Nanobody variants against a Streptomyces MORN repeat protein

The starting design is a 119-residue nanobody that meets its target, a MORN repeat variant from Streptomyces, through its CDR2 and CDR3 loops and part of its framework.

Starting nanobody: EVQLVESGGGLVQPGGSLTLSCAASGFTFSDAGMAWYRQAPGKKRELVAGIYYRGMTKYMDSVKGRFTISRDNAKNSVYLQMNSLRAEDTAVYYCAASDENLLFQPDYWGQGTLVTVSS

Target, possibly a single domain: MDQRIDIDDPNVTMDDGEHLYYQGIPFTGEAVEYQRGALVSLITYKEGVEDGPVREWYTDGTLRSDGVMRDGFPAGEFQRWHPNGRLAARTIMSDNGLRQLAQFEWDEQGSLTKEWHAERD

The two are predicted to dock like this:
Amino acid sequence: MDQRIDIDDPNVTMDDGEHLYYQGIPFTGEAVEYQRGALVSLITYKEGVEDGPVREWYTDGTLRSDGVMRDGFPAGEFQRWHPNGRLAARTIMSDNGLRQLAQFEWDEQGSLTKEWHAERD
Amino acid sequence: EVQLVESGGGLVQPGGSLTLSCAASGFTFSDAGMAWYRQAPGKKRELVAGIYYRGMTKYMDSVKGRFTISRDNAKNSVYLQMNSLRAEDTAVYYCAASDENLLFQPDYWGQGTLVTVSS
């Protein structure tokens, strides 16, 4: 059973800004943020490090971003959406999450406005 | 219009230090994740350091202990303190910003500042 905690809980701390602790223990579970009662952020942690699903929402509950972290870095593809629910961006990361491989962006009308690809190795 | 303007690059000897600065405008800086990326000739652009809006930091392994990222929300600025520089740190360094909570999804990029580490 995964524990869920509020990121603003006074028992939540960070060591030098790298690991998340809850009540002095490296946290495993979901850390969430609320704004005026609306869930706006969910980050999955494993032993104090981002690992697993990560999501953001607009305050009306519309999905804002979605992706996966692995060992503190992004894994694969992150997606973002405009407030109107249309796709806004796709960011493709390398397997280790350190290199950006591609970026796609769309305006609110759905037109592609940016397409960037890393040079091949 | 979003602008990210880097400064502080230059020529430095191995073992030396530089401080990079990035001034940001056109978005709510205090809500954004900020990062420094670099790209050396013939290599892919790679994350060097990142800082979440709440202050959590991440560093690539090769720079841990030598580089420090920080932010000043009052000045809409992010900094990269680079110490114990090595020839392998030679690259164009880019400031990058991501809307809200997720650090590694840059929405905006600066023009870059060149750092050359050479004896």

In CDR2, Arg54 forms salt bridges with target Asp8 and Glu33, and Thr57 pairs its backbone with that of target Gly17. CDR3 lies against target Glu56, Arg64, Phe78 and Arg80, while framework Lys44 and Leu47 reach target Asp121 and Leu98, respectively.

All structures are predicted, and every binding verdict is computed from their interfaces rather than measured. Numbering is sequential along each chain, with no antibody scheme, and residues belong to the binder unless marked as the target's. Each variant is made from and compared with the baseline, the best design so far.

1. What does p.Phe104Ala do in CDR3? It makes the nanobody more likely to bind, by the model, and this variant becomes the baseline. Phe104 only grazes target Met93, whereas alanine rests against target Pro74 and Phe78 and makes a backbone hydrogen bond to target Gln100. Framework Tyr37 and Glu46 also gain contacts, though Leu102 leaves target Glu56. Removing the ring probably lets the loop settle closer.

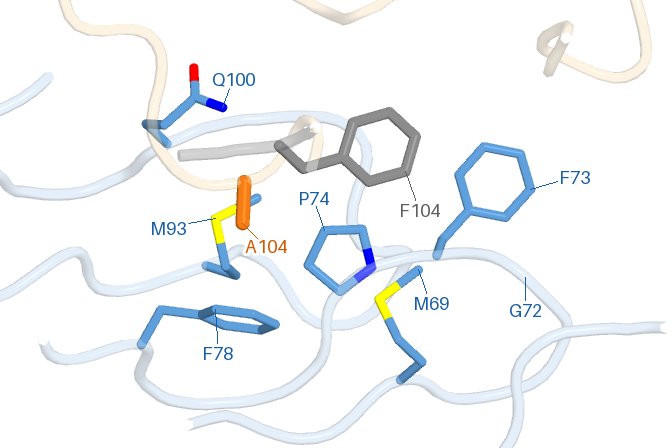
The p.Phe104Ala site, with the old side chain gray, the new one orange and target residues, including Pro74, Phe78 and Gln100, blue. The close-ups each come from a single predicted structure, whose polar contacts are dashed; only those that persist from model to model count as bonds in the text.

2. How does p.Leu102His fare in the same loop? The model finds this variant far less likely to bind. Leucine sits against target Val54 and Phe78, and with histidine no reliable complex is predicted. A polar ring may be a poor match for that hydrophobic patch as the loop is arranged here.

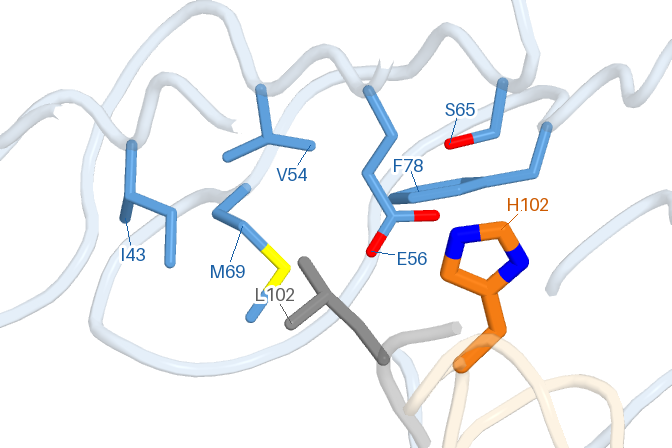
The p.Leu102His variant laid onto the baseline's pose, near target Val54 and Phe78.

3. What follows when CDR3 takes p.Glu100Ile, p.Leu102Arg and p.Gln105Gly together? Predicted binding becomes far less likely. In the baseline, Glu100 pairs with target Arg64, Leu102 covers target Val54 and Phe78, and Gln105 hydrogen-bonds to target Thr91. The variant cannot be placed with confidence. Lost polar contacts or a charge on a hydrophobic patch could each be responsible.

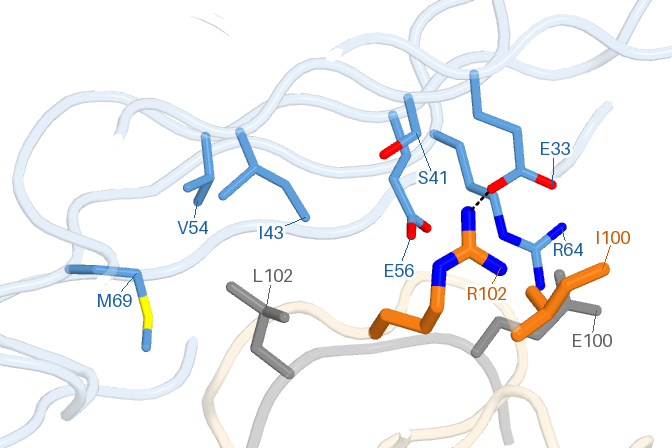
Substitutions p.Glu100Ile and p.Leu102Arg, with target Val54, Glu56 and Arg64.

4. Does p.Ala104Gln help or hurt? By the model, the variant is much less likely to bind, and its position on the target is uncertain. Alanine fits against target Pro74 and Phe78, a nonpolar surface where a longer, polar side chain may lack room. That reading also fits alanine's advantage over phenylalanine.

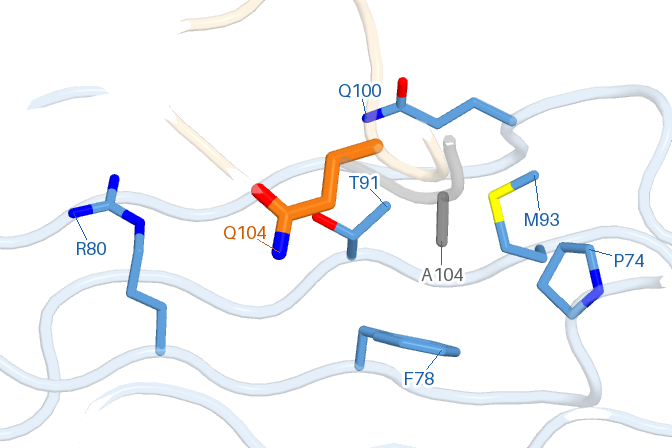
The p.Ala104Gln site beside target Pro74, Phe78 and Gln100.

5. In CDR2, what is the effect of p.Met56Arg? Binding is far less likely in the prediction. Methionine lies against target Met14 and Leu20, and the arginine variant finds no dependable placement. Both side chains are long and flexible, but a charged tip presumably suits these hydrophobic neighbors poorly.

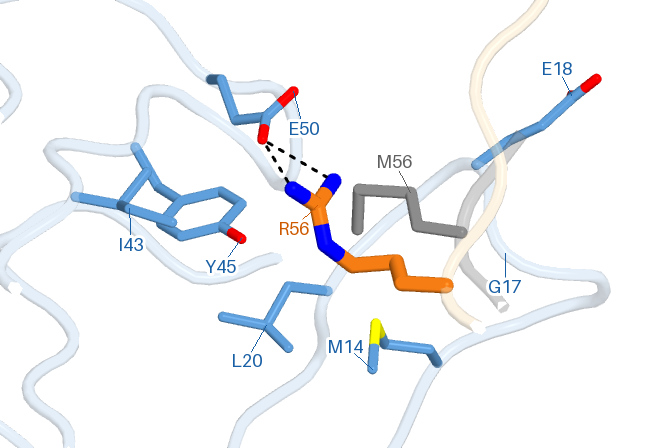
The p.Met56Arg site with target Met14, Glu18 and Leu20.

6. What if p.Arg54Tyr, p.Gly55Ser and p.Met56Ile are combined? The model rates the result far less likely to bind and offers no trustworthy complex. Tyrosine cannot reproduce arginine's salt bridges to target Asp8 and Glu33. Serine may restrict the backbone where Gly55 skims target Gly17, and branched isoleucine may fit differently against target Met14 and Leu20. These effects cannot be separated.

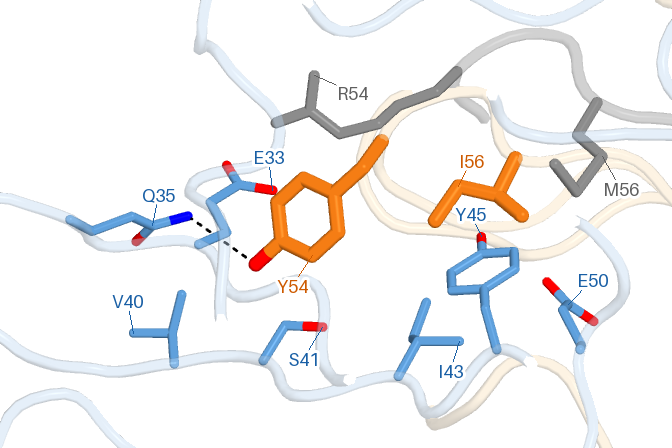
Substitutions p.Arg54Tyr and p.Met56Ile, with target Glu33, Ile43 and Tyr45.

7. Back in CDR3, where does p.Asn101Leu rank? It is more likely to bind, by the model, and is carried into the baseline. Asparagine only brushes target Glu56 and Ser65, while leucine packs against that glutamate, plausibly along its carbon stem. Even a charged residue offers some nonpolar surface. Elsewhere, Lys58 gains contact with target Phe73.

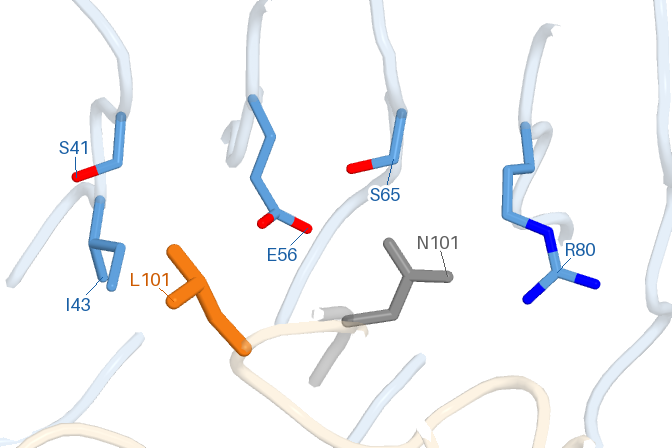
The p.Asn101Leu site near target Glu56 and Ser65.

8. How do p.Arg54Tyr, p.Gly55Tyr and p.Leu101His perform as a set? They leave the nanobody much less likely to bind in the model. They remove the charge that pairs with target Asp8 and Glu33, add bulk near target Gly17 and replace the leucine on target Glu56. Any of these could matter, and no reliable structure emerges to distinguish them.

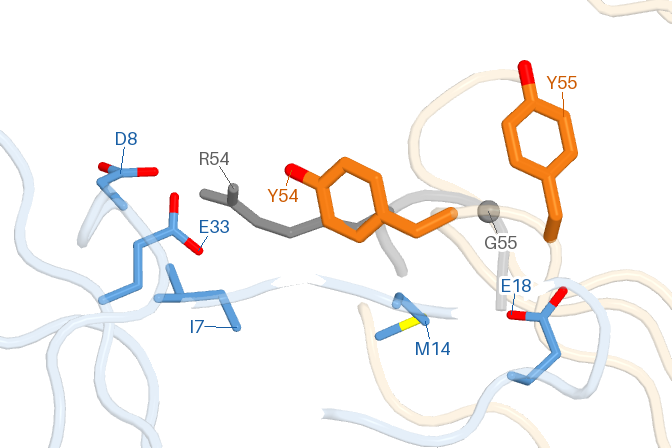
Substitutions p.Arg54Tyr and p.Gly55Tyr, with target Ile7, Asp8 and Glu33.

9. With Leu101 in place, what does p.Leu102His do? The variant is far less likely to bind, by the model. Leucine touches target Val54 and Met69, whereas histidine touches target Val54 and Phe78. Met56 gains contact with target Tyr45, but Asp99 loses its salt bridge to target Arg64, and Thr57 loses a hydrogen bond to target Gly17. In this loop, histidine seems to fit only at the expense of contacts elsewhere.

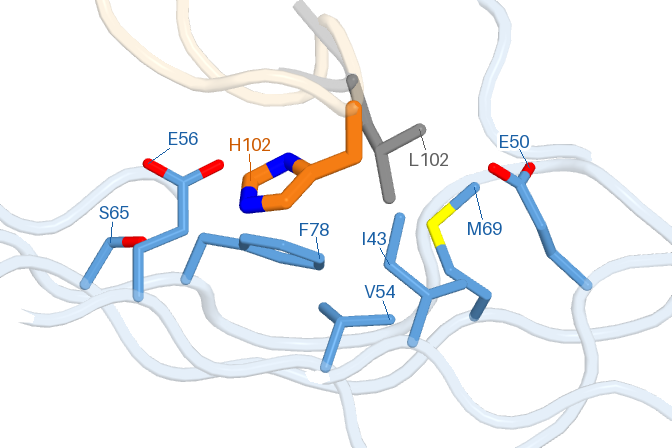
The p.Leu102His site among target Val54, Met69 and Phe78.

10. What comes of p.Leu101Phe, p.Leu102Ile and p.Pro106His? The model judges this variant less likely to bind. Phe101 reaches target Val40, and both it and Ile102 make backbone hydrogen bonds to target Glu56. His106, like proline, hardly meets target Gln100 and Gln103. Ala104 loses its backbone bond to target Gln100, which may help explain why the new contacts do not pay off.

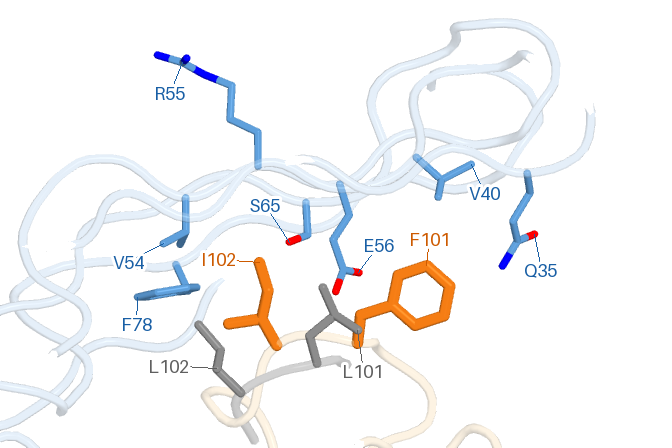
Substitutions p.Leu102Ile and p.Leu101Phe, with target Val40, Val54 and Glu56.

11. Near the end of CDR3, how does p.Asp107Gln compare? Binding is predicted to be less likely. Aspartate forms a salt bridge with target Arg80, and glutamine keeps contact without the charge. Although Tyr52 picks up target Glu50, the result suggests that an acidic partner suits this arginine better than a neutral one.

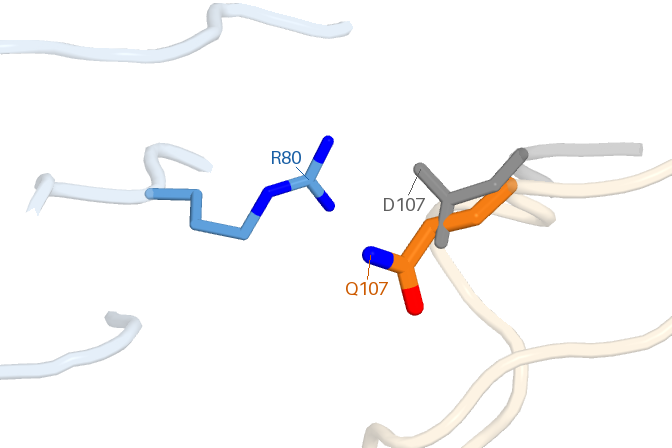
The p.Asp107Gln site and target Arg80.

12. What happens with p.Arg54Leu, p.Glu100Asn and p.Ala104Ile? By the model, binding becomes far less likely. Leu54 loses the salt bridges to target Asp8 and Glu33, and Asn100 loses the one that Glu100 makes to target Arg80 in this baseline. Ile104 stays on target Pro74 and Phe78 but lacks the backbone bond to target Gln100. Each position gives something up, so none takes sole blame.

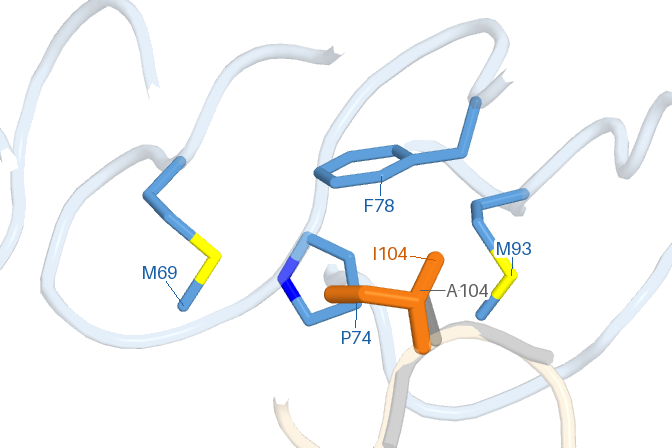
The p.Ala104Ile site with target Met69, Pro74 and Phe78.

13. How does the nanobody respond to p.Thr57Ala in CDR2? It is far less likely to bind, according to the model, and has no well-defined placement. Threonine holds the backbone of target Gly17 through both its own backbone and its hydroxyl. Alanine could keep the first bond but not the second, so the side chain probably helps align the pairing.

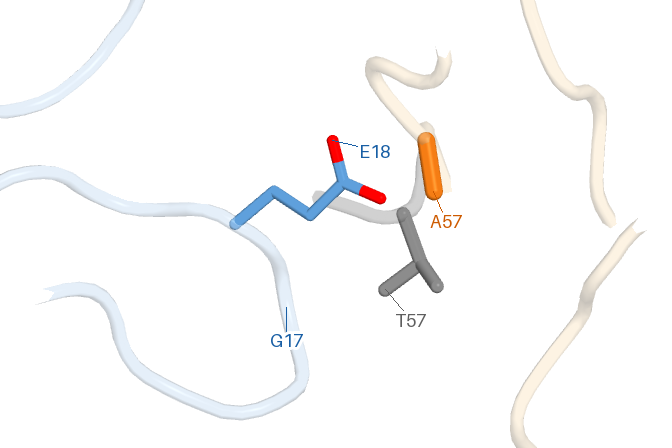
The p.Thr57Ala site beside target Gly17 and Glu18.

14. And p.Ser98Gly, near the start of CDR3? This variant is predicted to be far less likely to bind, with no convincing complex. Ser98 has no consistent contact with the target, so contacts do not explain the result. One possibility is that glycine loosens the base of the loop.

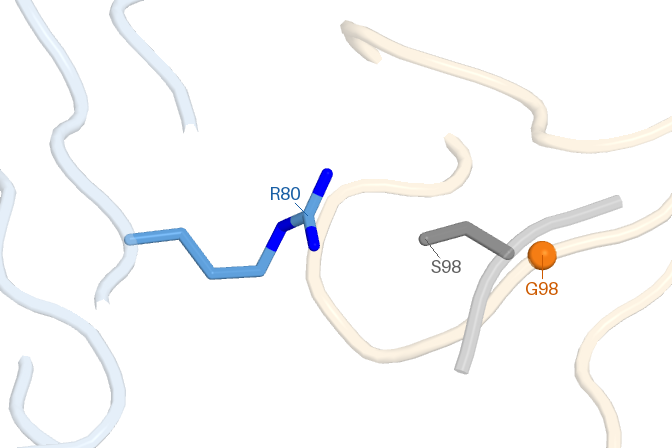
The p.Ser98Gly site, drawn with target Arg80.

15. What does p.Met56His bring? The model makes binding much less likely. Methionine here spans target Met14, Gly17, Glu18 and His19. Histidine keeps the first two and adds a hydrogen bond to target Glu50, while Glu100 comes near the like charge of target Glu56. Together with the arginine result, this suggests a preference for a flexible, nonpolar side chain.

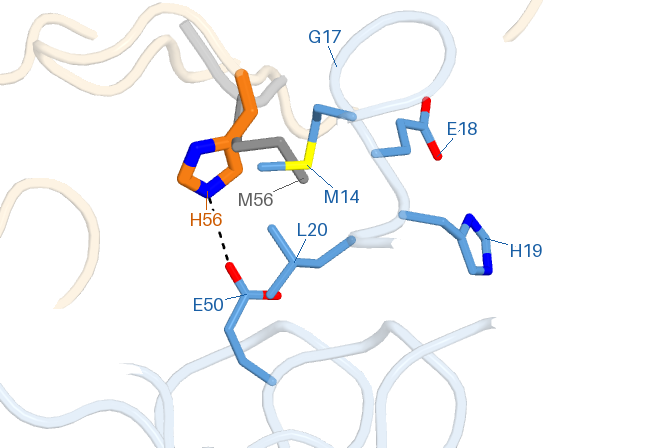
The p.Met56His site with target Met14, Gly17 and Glu50.

16. Where do p.Leu102His, p.Leu103Trp and p.Pro106Ala leave the design? It is far more likely to bind, by the model, and all three enter the baseline. His102 leaves target Val54, lies against target Ile43 and Met69, and hydrogen-bonds to target Glu50 and, through its backbone, target Glu56. Trp103 covers target Met69 and Pro74, where Leu103 has no lasting contact. Proline only skims target Gln100 and Gln103, but Ala106 bonds to both through its backbone, which now has a free NH. Tyr52 gains hydrogen bonds to target Glu33 and Ser41, although Lys58 gives up target Glu50. Since histidine alone fares badly on the same baseline in variant 9, one or both companions make the difference, perhaps by reseating the loop so that histidine finds a polar partner.

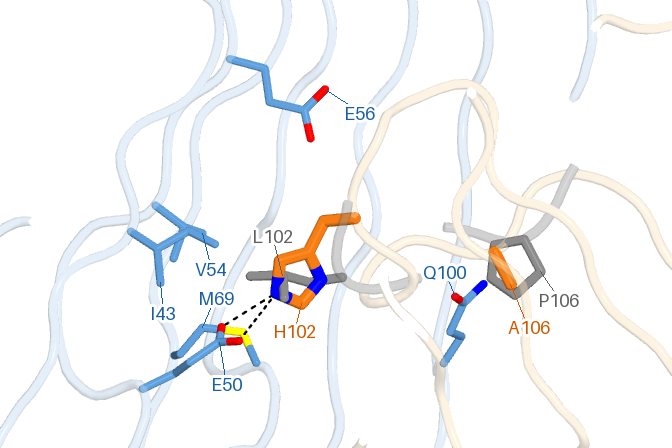
Substitutions p.Leu102His and p.Pro106Ala, with target Glu50, Met69 and Gln100.

17. What is the result of p.Met56Arg, p.Lys58Arg and p.Ala104Gly? Modelled binding is far less likely, and the complex is left uncertain. In the baseline, Met56 touches target Met14, Lys58 pairs with target Glu18, and Ala104 nestles among target Met69, Pro74 and Phe78. Variant 5 makes Arg56 a suspect, but a broader charged group at 58 or the missing methyl at 104 could contribute.

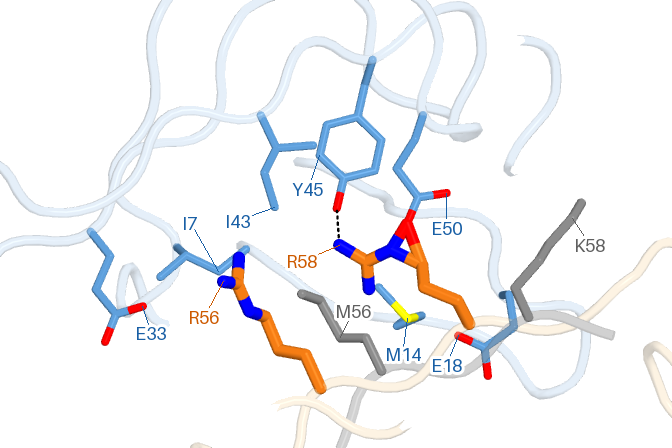
Substitutions p.Lys58Arg and p.Met56Arg, with target Met14, Glu18 and Glu50.

18. How does p.Arg54Trp fare by itself? The variant is far less likely to bind in the model. Tryptophan lies against target Ile7, Met14 and Ile43 but forfeits the salt bridges to target Asp8 and Glu33. Tyr52 also loses its bonds to target Glu33 and Ser41. Hydrophobic contact apparently cannot replace the charge pairing, in keeping with the combinations that put tyrosine or leucine here.

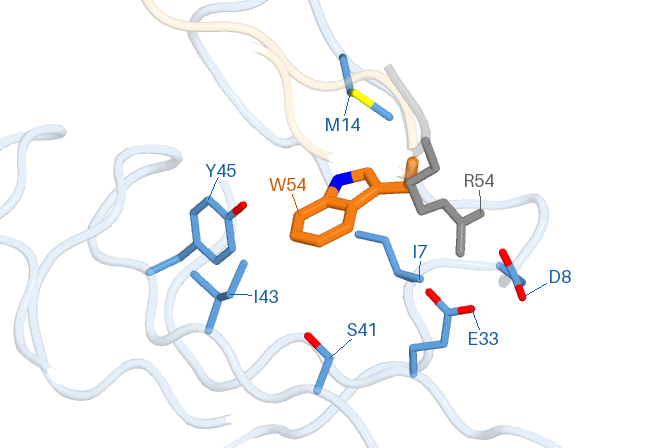
The p.Arg54Trp site among target Ile7, Asp8, Met14 and Glu33.

19. What does p.Asp99Trp do in CDR3? The prediction is that binding is far less likely. Aspartate forms salt bridges with target Arg64 and Arg80 and a backbone hydrogen bond to the former, while tryptophan scarcely reaches either. Tyr52 loses contacts too, hinting at a wider shift. A small acid appears better suited to these arginines than a large neutral ring.

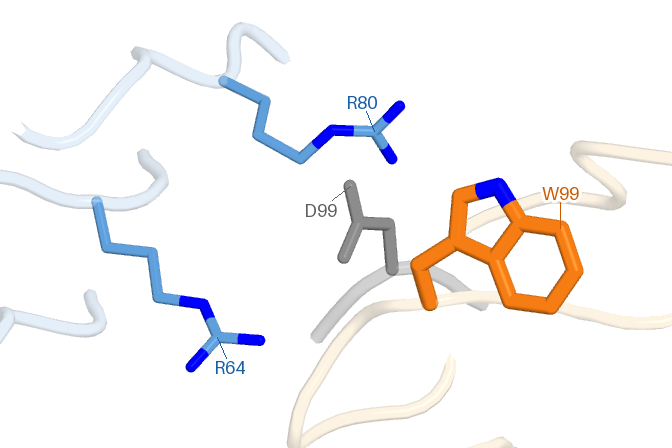
The p.Asp99Trp site with target Arg64 and Arg80.

The best design overall is variant 16, which the model finds far more likely to bind than the start. It carries p.Asn101Leu, p.Leu102His, p.Leu103Trp, p.Phe104Ala and p.Pro106Ala. Its interface is confidently predicted, though some like charges remain close, such as Glu100 and target Glu56.

Final nanobody: EVQLVESGGGLVQPGGSLTLSCAASGFTFSDAGMAWYRQAPGKKRELVAGIYYRGMTKYMDSVKGRFTISRDNAKNSVYLQMNSLRAEDTAVYYCAASDELHWAQADYWGQGTLVTVSS

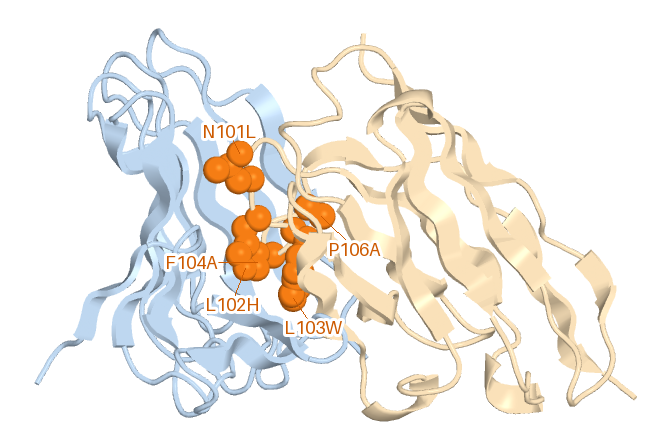
The whole final complex, with the target pale blue, the binder pale orange and side chains that differ from the start as orange spheres.

Against this target, the predictions favor matched charges in both loops: Arg54 for target Asp8 and Glu33, Asp99 for target Arg64 and Arg80, and Asp107 for target Arg80. In CDR2 they also favor flexible, nonpolar Met56 on target Met14 and the hydroxyl-bearing Thr57 beside target Gly17. Tyr52, Tyr53, Lys58 and framework Lys44, Glu46 and Leu47 add contacts, though none is tested alone.

In CDR3, the predictions favor leucine at 101 against target Glu56 and a small alanine at 104 against target Pro74 and Phe78. His102, Trp103 and Ala106 are favored as a set, combining hydrogen bonds with aromatic cover for target Met69 and Pro74. The predictions argue against introducing His102 alone, trading salt bridges for bulk, placing polar side chains at 56 or 104, and putting glycine at 98.